The target was the HTH-type transcriptional regulator YwnA from Limosilactobacillus.

Target sequence: MRASTRFSDAIHILCFLKVYEEARITSDLLSSSIGISPVMVRRLMGNLRQAGLVQTTQGTAQPRLARDLQKITLYDVYLAVEESDGPHPLFNVNPDTNPQCKVGGHIQPILAEVYQEAQAAAMIRFNNVTVADIVDQINLKLHQEKLQE

Starting minibinder sequence: NRAERIRKARKLLRKMMKMIKRMMKERKEEAAAAGENTEEEDKEVLRRARRGAVEFVLRWYGLDQ

A model of the two together, with the target as the first chain:
Amino acid sequence: MRASTRFSDAIHILCFLKVYEEARITSDLLSSSIGISPVMVRRLMGNLRQAGLVQTTQGTAQPRLARDLQKITLYDVYLAVEESDGPHPLFNVNPDTNPQCKVGGHIQPILAEVYQEAQAAAMIRFNNVTVADIVDQINLKLHQEKLQE
Amino acid sequence: NRAERIRKARKLLRKMMKMIKRMMKERKEEAAAAGENTEEEDKEVLRRARRGAVEFVLRWYGLDQ
Repeated sequence: MRASTRFSDAIHILCFLKVYEEARITSDLLSSSIGISPVMVRRLMGNLRQAGLVQTTQGTAQPRLARDLQKITLYDVYLAVEESDGPHPLFNVNPDTNPQCKVGGHIQPILAEVYQEAQAAAMIRFNNVTVADIVDQINLKLHQEKLQE
Repeated sequence: NRAERIRKARKLLRKMMKMIKRMMKERKEEAAAAGENTEEEDKEVLRRARRGAVEFVLRWYGLDQ
């Protein structure tokens, strides 16, 4: 099974809403920027609204950020788009290893601990990075491109 | 059982607190190398990291209710 891009796409949406806050934003425009279907954009927008990260302006139906980007961590975004039957491990140990094998009978809990530690480290890192940090990096790149024109 | 989940949760939390301490040390070293004072930002980062670690551990072991 191929890894989902929902986390990346959700971060992209939030960055897009900030960078293009002065413009009219549609699902088609987001779809074009991200490279996913408008149906998937609408689904991710629903998840972000339910998590309190996006709101819709009354009367215009324009999506807007519901929270200061400096207060939205990548971990907040991860939780917003995680499947509802979570928590979901980033890495899965094969549950069908042979219990009668010297290796297969012992490897599952050993790897589970390693994977758990890796996931904990990832969540610490995500919680230390804000969407504002990502937008700042994008703006820095755009400024650098101007200097090279 | 619940007692077992609590024991595992405490073990994981201790591991995460060590990771957070290492991260804060790296932030201090980076700030010093850049000649920056990040003391106020680091307080908020530490508070958020500790809260996040507790939340993560409780969710992971089904102890958040």

All structures and binding effects described here were computed, and none was measured.

## Mutant 1: Ala49→Leu

Ala49, on the binder's second helix, only grazed target Asn127. All told, the Ala49→Leu variant was predicted to bind far more strongly than the starting design, and it became the incumbent. Leu49 packed against target Asn127 and Asn128, probably because its longer side chain spanned a gap that alanine's methyl group left open.

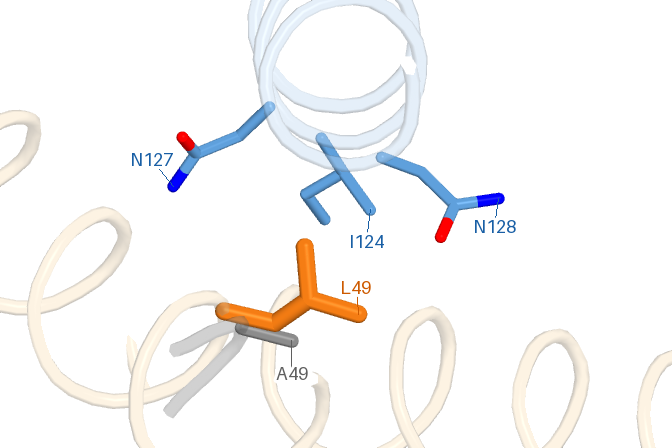
Ala49→Leu near target Ile124, Asn127 and Asn128, with the old side chain gray, the new one orange and target residues blue. Each close-up shows one of several predicted models, with close polar atoms joined by dashes; the text counts only contacts that most of the models share.

## Mutant 2: Arg59→Lys

Binder Arg59, on the second helix, formed a salt bridge with target Glu82. The binder with Arg59→Lys was expected to bind less avidly than the incumbent and was set aside. Lysine lost the bridge and merely brushed target Leu79 and Pro87. Positive charge alone seemed insufficient without arginine's reach and broad guanidinium group.

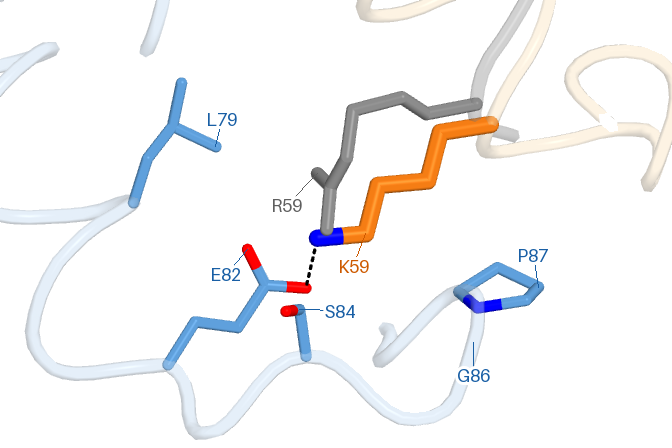
Arg59→Lys near target Leu79, Glu82 and Pro87.

## Mutant 3: Met23→Val

Met23, on the binder's first helix, lay against target Ile124, Arg125 and Asn128. With Met23→Val, predicted binding persisted roughly unchanged, and the incumbent stayed. Valine made only glancing contact with target Ile124 and Asn128, which suggested that methionine's fuller packing contributed little net benefit.

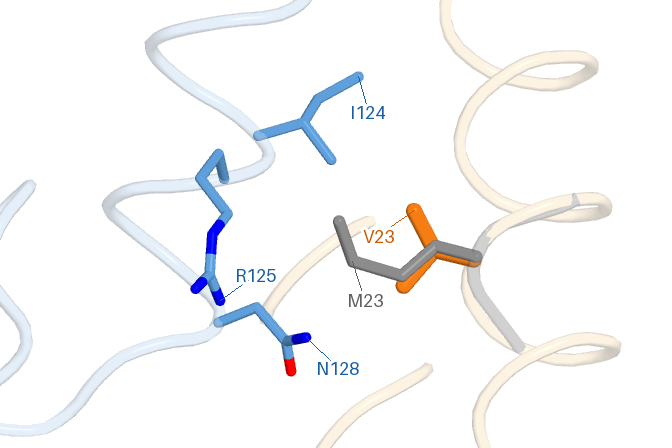
Met23→Val beside target Ile124, Arg125 and Asn128.

## Mutant 4: Leu49→Gln

Binder Leu49 rested on target Asn127 and Asn128. The Leu49→Gln variant kept about the same predicted affinity, so leucine was retained. Glutamine packed against target Ile124 and Asn127 and hydrogen-bonded to the Ile124 backbone. Reaching the target apparently mattered more here than being hydrophobic.

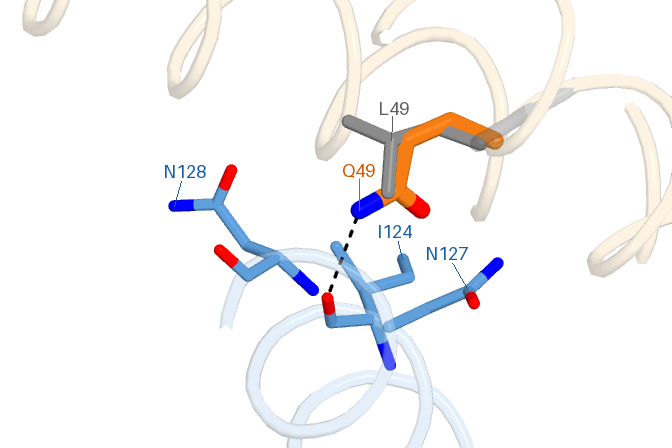
Leu49→Gln beside target Ile124, Asn127 and Asn128.

## Mutant 5: Phe56→His/Arg59→Asn

On the binder's second helix, Phe56 covered target Gln119, Ala120 and Met123, while Arg59 paired with target Glu82. The double mutant's modelled binding underperformed the incumbent's by a wide margin.

His56 hydrogen-bonded to target Tyr75 and still met Gln119 and Met123, but no longer Ala120. Asn59 only skimmed target Pro87. Elsewhere, binder Arg48 lost a backbone hydrogen bond to target Asn127, and binder Leu49 lost its packing on target Asn128. The new hydrogen bond probably could not offset the lost packing and salt bridge, though neither substitution could be blamed alone.

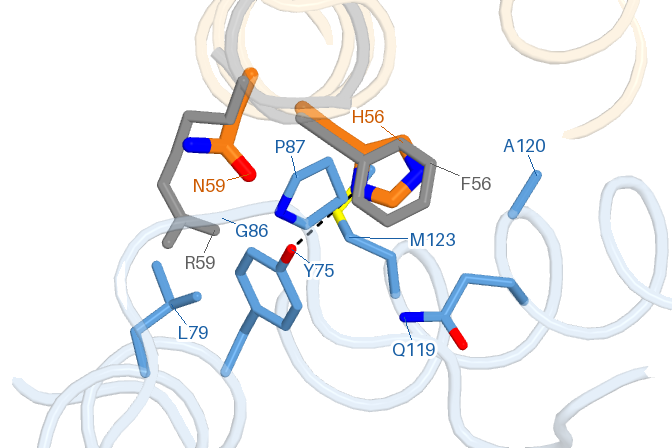
Phe56→His/Arg59→Asn near target Tyr75, Pro87, Gln119, Ala120 and Met123.

## Mutant 6: Gly52→Ser/Trp60→Arg

Gly52, on the binder's second helix, lightly touched target Tyr75 and Asn127, and binder Trp60 packed against target Pro87, Pro89, Gln116 and Gln119. All told, this variant was predicted to bind far more weakly than the incumbent. It could not be placed reliably on the target, so its contacts were unknown. Aromatic rings stack well on prolines, and arginine may have been a poor replacement; serine may also have crowded a close approach.

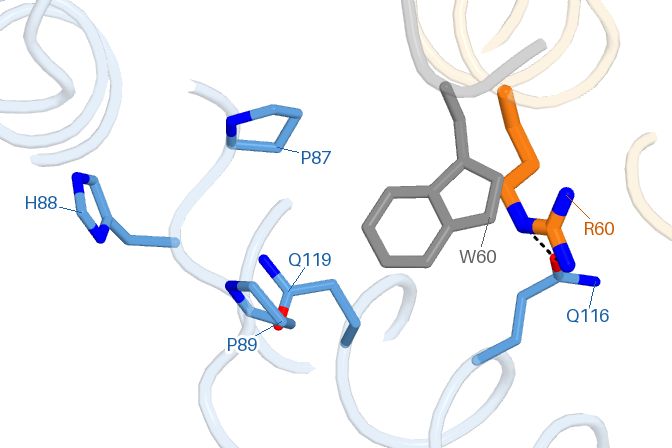
Trp60→Arg with target Pro87, His88, Pro89, Gln116 and Gln119.

## Mutant 7: Leu49→Tyr/Arg59→Phe

Aromatic rings replaced binder Leu49, which touched target Asn127 and Asn128, and binder Arg59, the partner of target Glu82. The resulting binder was expected to bind much less avidly than the incumbent. No dependable complex emerged. Phenylalanine could not form the salt bridge, a plausible cost, while tyrosine's share remained unknown.

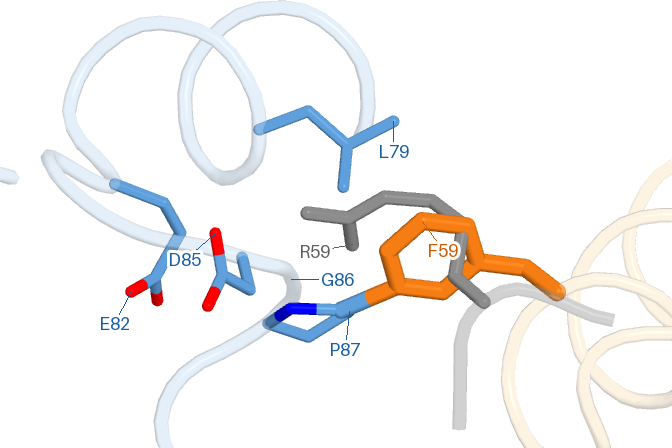
Arg59→Phe with target Leu79, Glu82 and Pro87.

## Mutant 8: Leu12→Thr/Met19→Ile

On the binder's first helix, Leu12 contacted target Gln116, and Met19 lay across target Glu117, Ala121 and Ile124. Relative to the incumbent, computed binding deteriorated sharply with this pair. The binding geometry was left uncertain. Both new side chains branch at the β-carbon, next to the backbone, and may have fitted the helix less well or fallen short of the target.

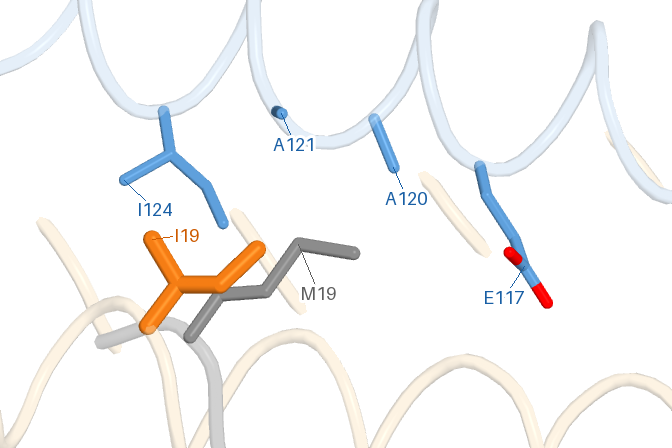
Met19→Ile with target Glu117, Ala120, Ala121 and Ile124.

## Mutant 9: Met16→Ile

Met16, on the binder's first helix, packed against target Ala120 and Ile124. The Met16→Ile variant lost a great deal of predicted affinity relative to the incumbent. Isoleucine touched the same residues, so the contacts did not explain the loss. Perhaps flexible, unbranched methionine followed this surface more closely.

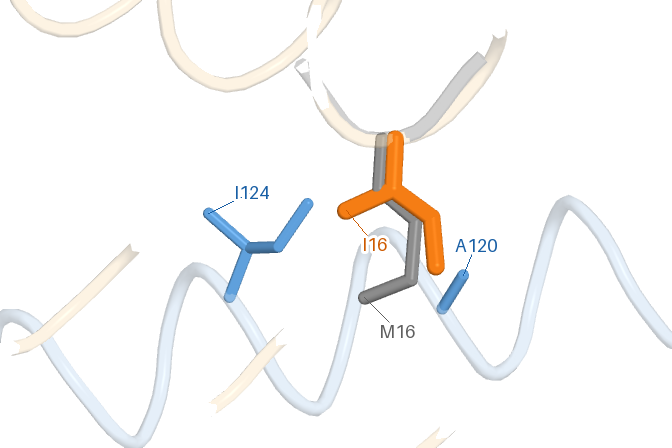
Met16→Ile against target Ala120 and Ile124.

## Mutant 10: Arg59→Val/Trp60→Val

Binder Arg59 bridged to target Glu82, and its neighbor Trp60 spanned target Pro87, Pro89, Gln116 and Gln119. The double valine variant's predicted binding fell far below the incumbent's. The model gave no trustworthy arrangement of the two chains. Small, uncharged valines presumably replaced neither the ion pair nor the broad ring.

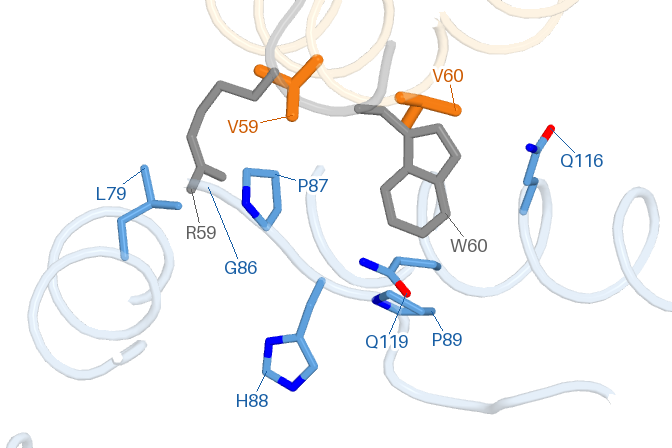
Arg59→Val/Trp60→Val with target Leu79, Pro87, Pro89, Gln116 and Gln119.

## Mutant 11: Glu55→Met/Phe56→Met

Glu55, on the binder's second helix, grazed target Tyr75 and Leu79, while binder Phe56 sat on target Gln119, Ala120 and Met123. Overall, the variant was computed to bind far more weakly than the incumbent. Met55 found no lasting contact, Met56 kept phenylalanine's partners, and binder Met19 gained packing on target Ala120. These contacts hardly accounted for the drop, although losing a rigid ring or a charge might have mattered.

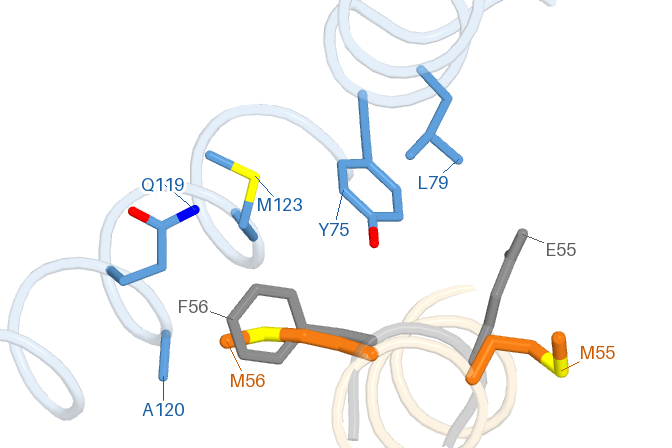
Glu55→Met/Phe56→Met near target Tyr75, Leu79, Gln119, Ala120 and Met123.

## Mutant 12: Lys15→Ser/Glu55→Lys

Lys15, on the binder's first helix, formed salt bridges with target Glu113 and Glu117, whereas binder Glu55 scarcely reached target Tyr75 and Leu79. The binder with both substitutions was expected to bind far less avidly than the incumbent. Its position on the target was unresolved. Removing the positive charge opposite the glutamates was a likely cost, but the charge reversal at position 55 could also have contributed.

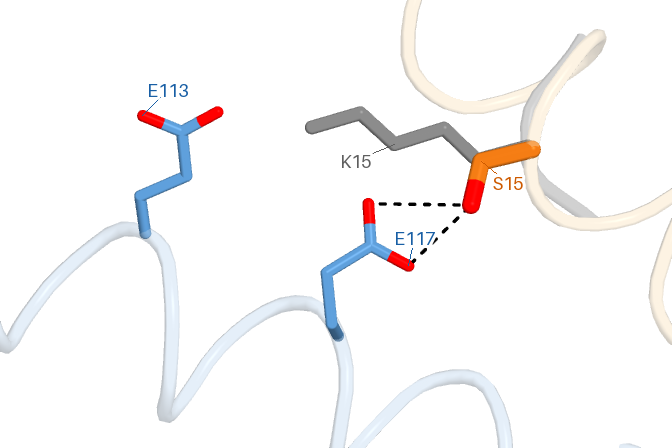
Lys15→Ser with target Glu113 and Glu117.

## Mutant 13: Leu12→Thr/Gly52→Ala

Binder Leu12 leaned on target Gln116, and binder Gly52 lay just within reach of target Tyr75 and Asn127. With this pair, predicted binding deteriorated greatly relative to the incumbent, and no reliable binding mode was found. Every mutant carrying Thr12 or a side chain at position 52 had fared badly, hinting that leucine's packing or glycine's small size mattered, but neither change was tested alone.

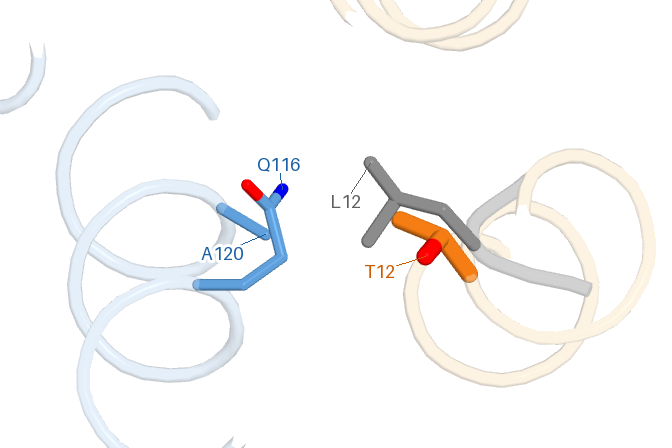
Leu12→Thr with target Gln116 and Ala120.

## Mutant 14: Leu49→Ala/Glu55→Gln

This mutant reverted binder Leu49, which packed against target Asn127 and Asn128, and neutralized binder Glu55, near target Tyr75 and Leu79. It lost much of the incumbent's predicted affinity.

Ala49 again only grazed target Asn127, and Gln55 kept glutamate's faint contacts. Binder Met23 lost its packing on target Ile124, while binder Arg59 gained some on target Leu79. Given the first mutant, shortening residue 49 was the likelier cause.

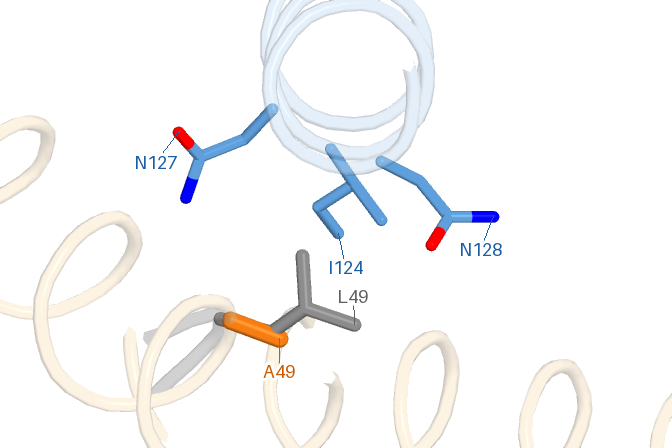
Leu49→Ala beside target Ile124, Asn127 and Asn128.

## Mutant 15: Met16→His/Tyr61→His

Binder Met16 covered target Ala120 and Ile124, and Tyr61, on the binder's second helix, hydrogen-bonded to target Gln116. The double histidine variant's computed binding greatly underperformed the incumbent's. Its placement was too uncertain to assign contacts. Polar histidine may have suited the nonpolar patch poorly at position 16 and lacked tyrosine's reach at 61.

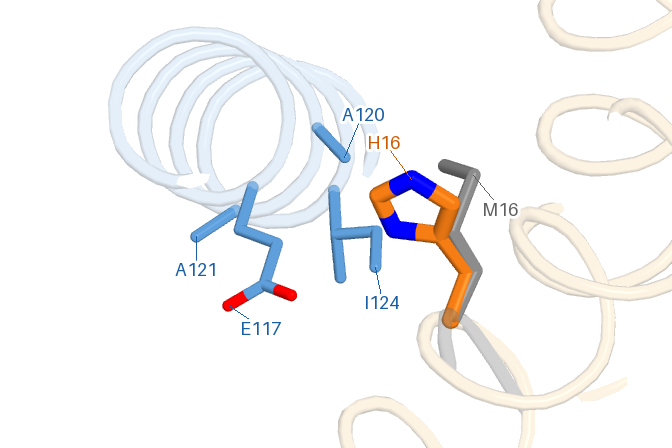
Met16→His, with the variant laid onto the earlier design's pose, near target Glu117, Ala120, Ala121 and Ile124.

## Mutant 16: Phe56→Trp/Val57→Ala

Binder Phe56 packed against target Gln119, Ala120 and Met123, while its neighbor Val57 had no consistent target contact. All told, the variant was predicted to bind more strongly than the incumbent and replaced it.

Trp56 gave up target Ala120, kept Gln119 and Met123, and extended to Tyr75, Tyr78, Leu79 and Pro87. Ala57 made no steady contact either. Binder Gly52 gained a backbone hydrogen bond to target Tyr75, and binder Trp60 added packing on target His88. The larger ring plausibly filled this largely hydrophobic site better, although the two substitutions were never separated.

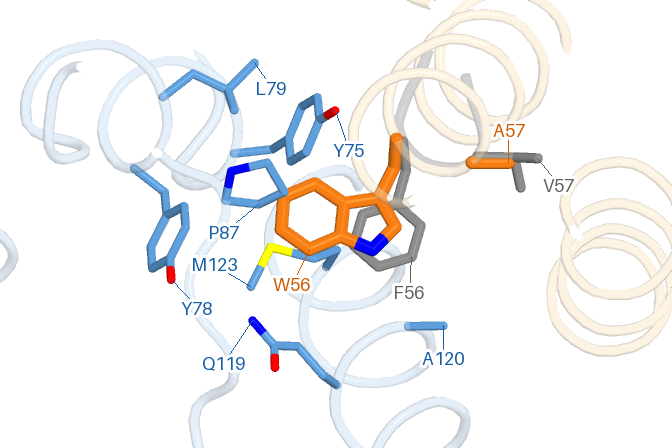
Phe56→Trp/Val57→Ala near target Tyr75, Tyr78, Leu79, Pro87, Gln119 and Met123.

## The final design

The best design carried Ala49→Leu/Phe56→Trp/Val57→Ala. It was predicted to bind far better than the starting design, with a confidently modelled interface.

Final sequence: NRAERIRKARKLLRKMMKMIKRMMKERKEEAAAAGENTEEEDKEVLRRLRRGAVEWALRWYGLDQ

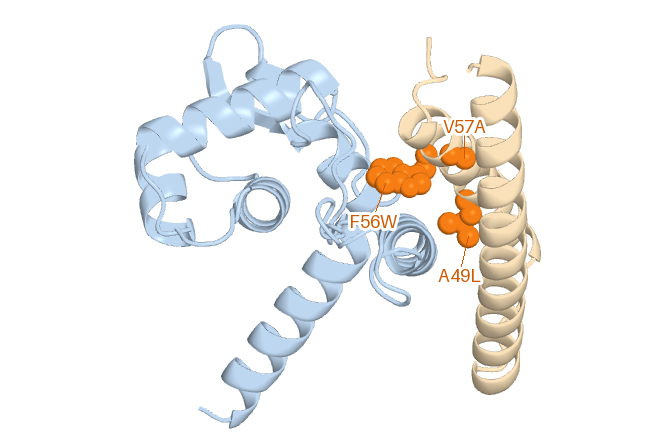
The final complex, with the target pale blue, the binder pale orange and side chains that differ from the start as orange spheres.

## What the target wanted

On the binder's second helix, the predictions favored large aromatics: Trp56 between target Tyr75, Tyr78, Leu79 and Met123, and Trp60 against the target's Pro87–Pro89 loop. They also favored arginine at 59 for target Glu82, and a medium-length side chain at 49, leucine or glutamine, to reach target Asn127. Binder Arg48 and Tyr61 supplied hydrogen bonds to target Asn127 and Gln116, respectively.

On the first helix, the favored design held Lys11 and Lys15 opposite the target's acidic Glu113 and Glu117, Leu12 against target Gln116, and flexible Met16 and Met19 over target Ala120, Ala121 and Ile124. Binder position 23 tolerated valine.

The clearest things to avoid in the binder, by these predictions, were isoleucine at 16, alanine at 49 and lysine at 59. Paired substitutions argued more tentatively against shrinking the aromatics, removing Lys15's charge, enlarging Gly52, replacing Glu55, or putting β-branched residues at 12 and 19.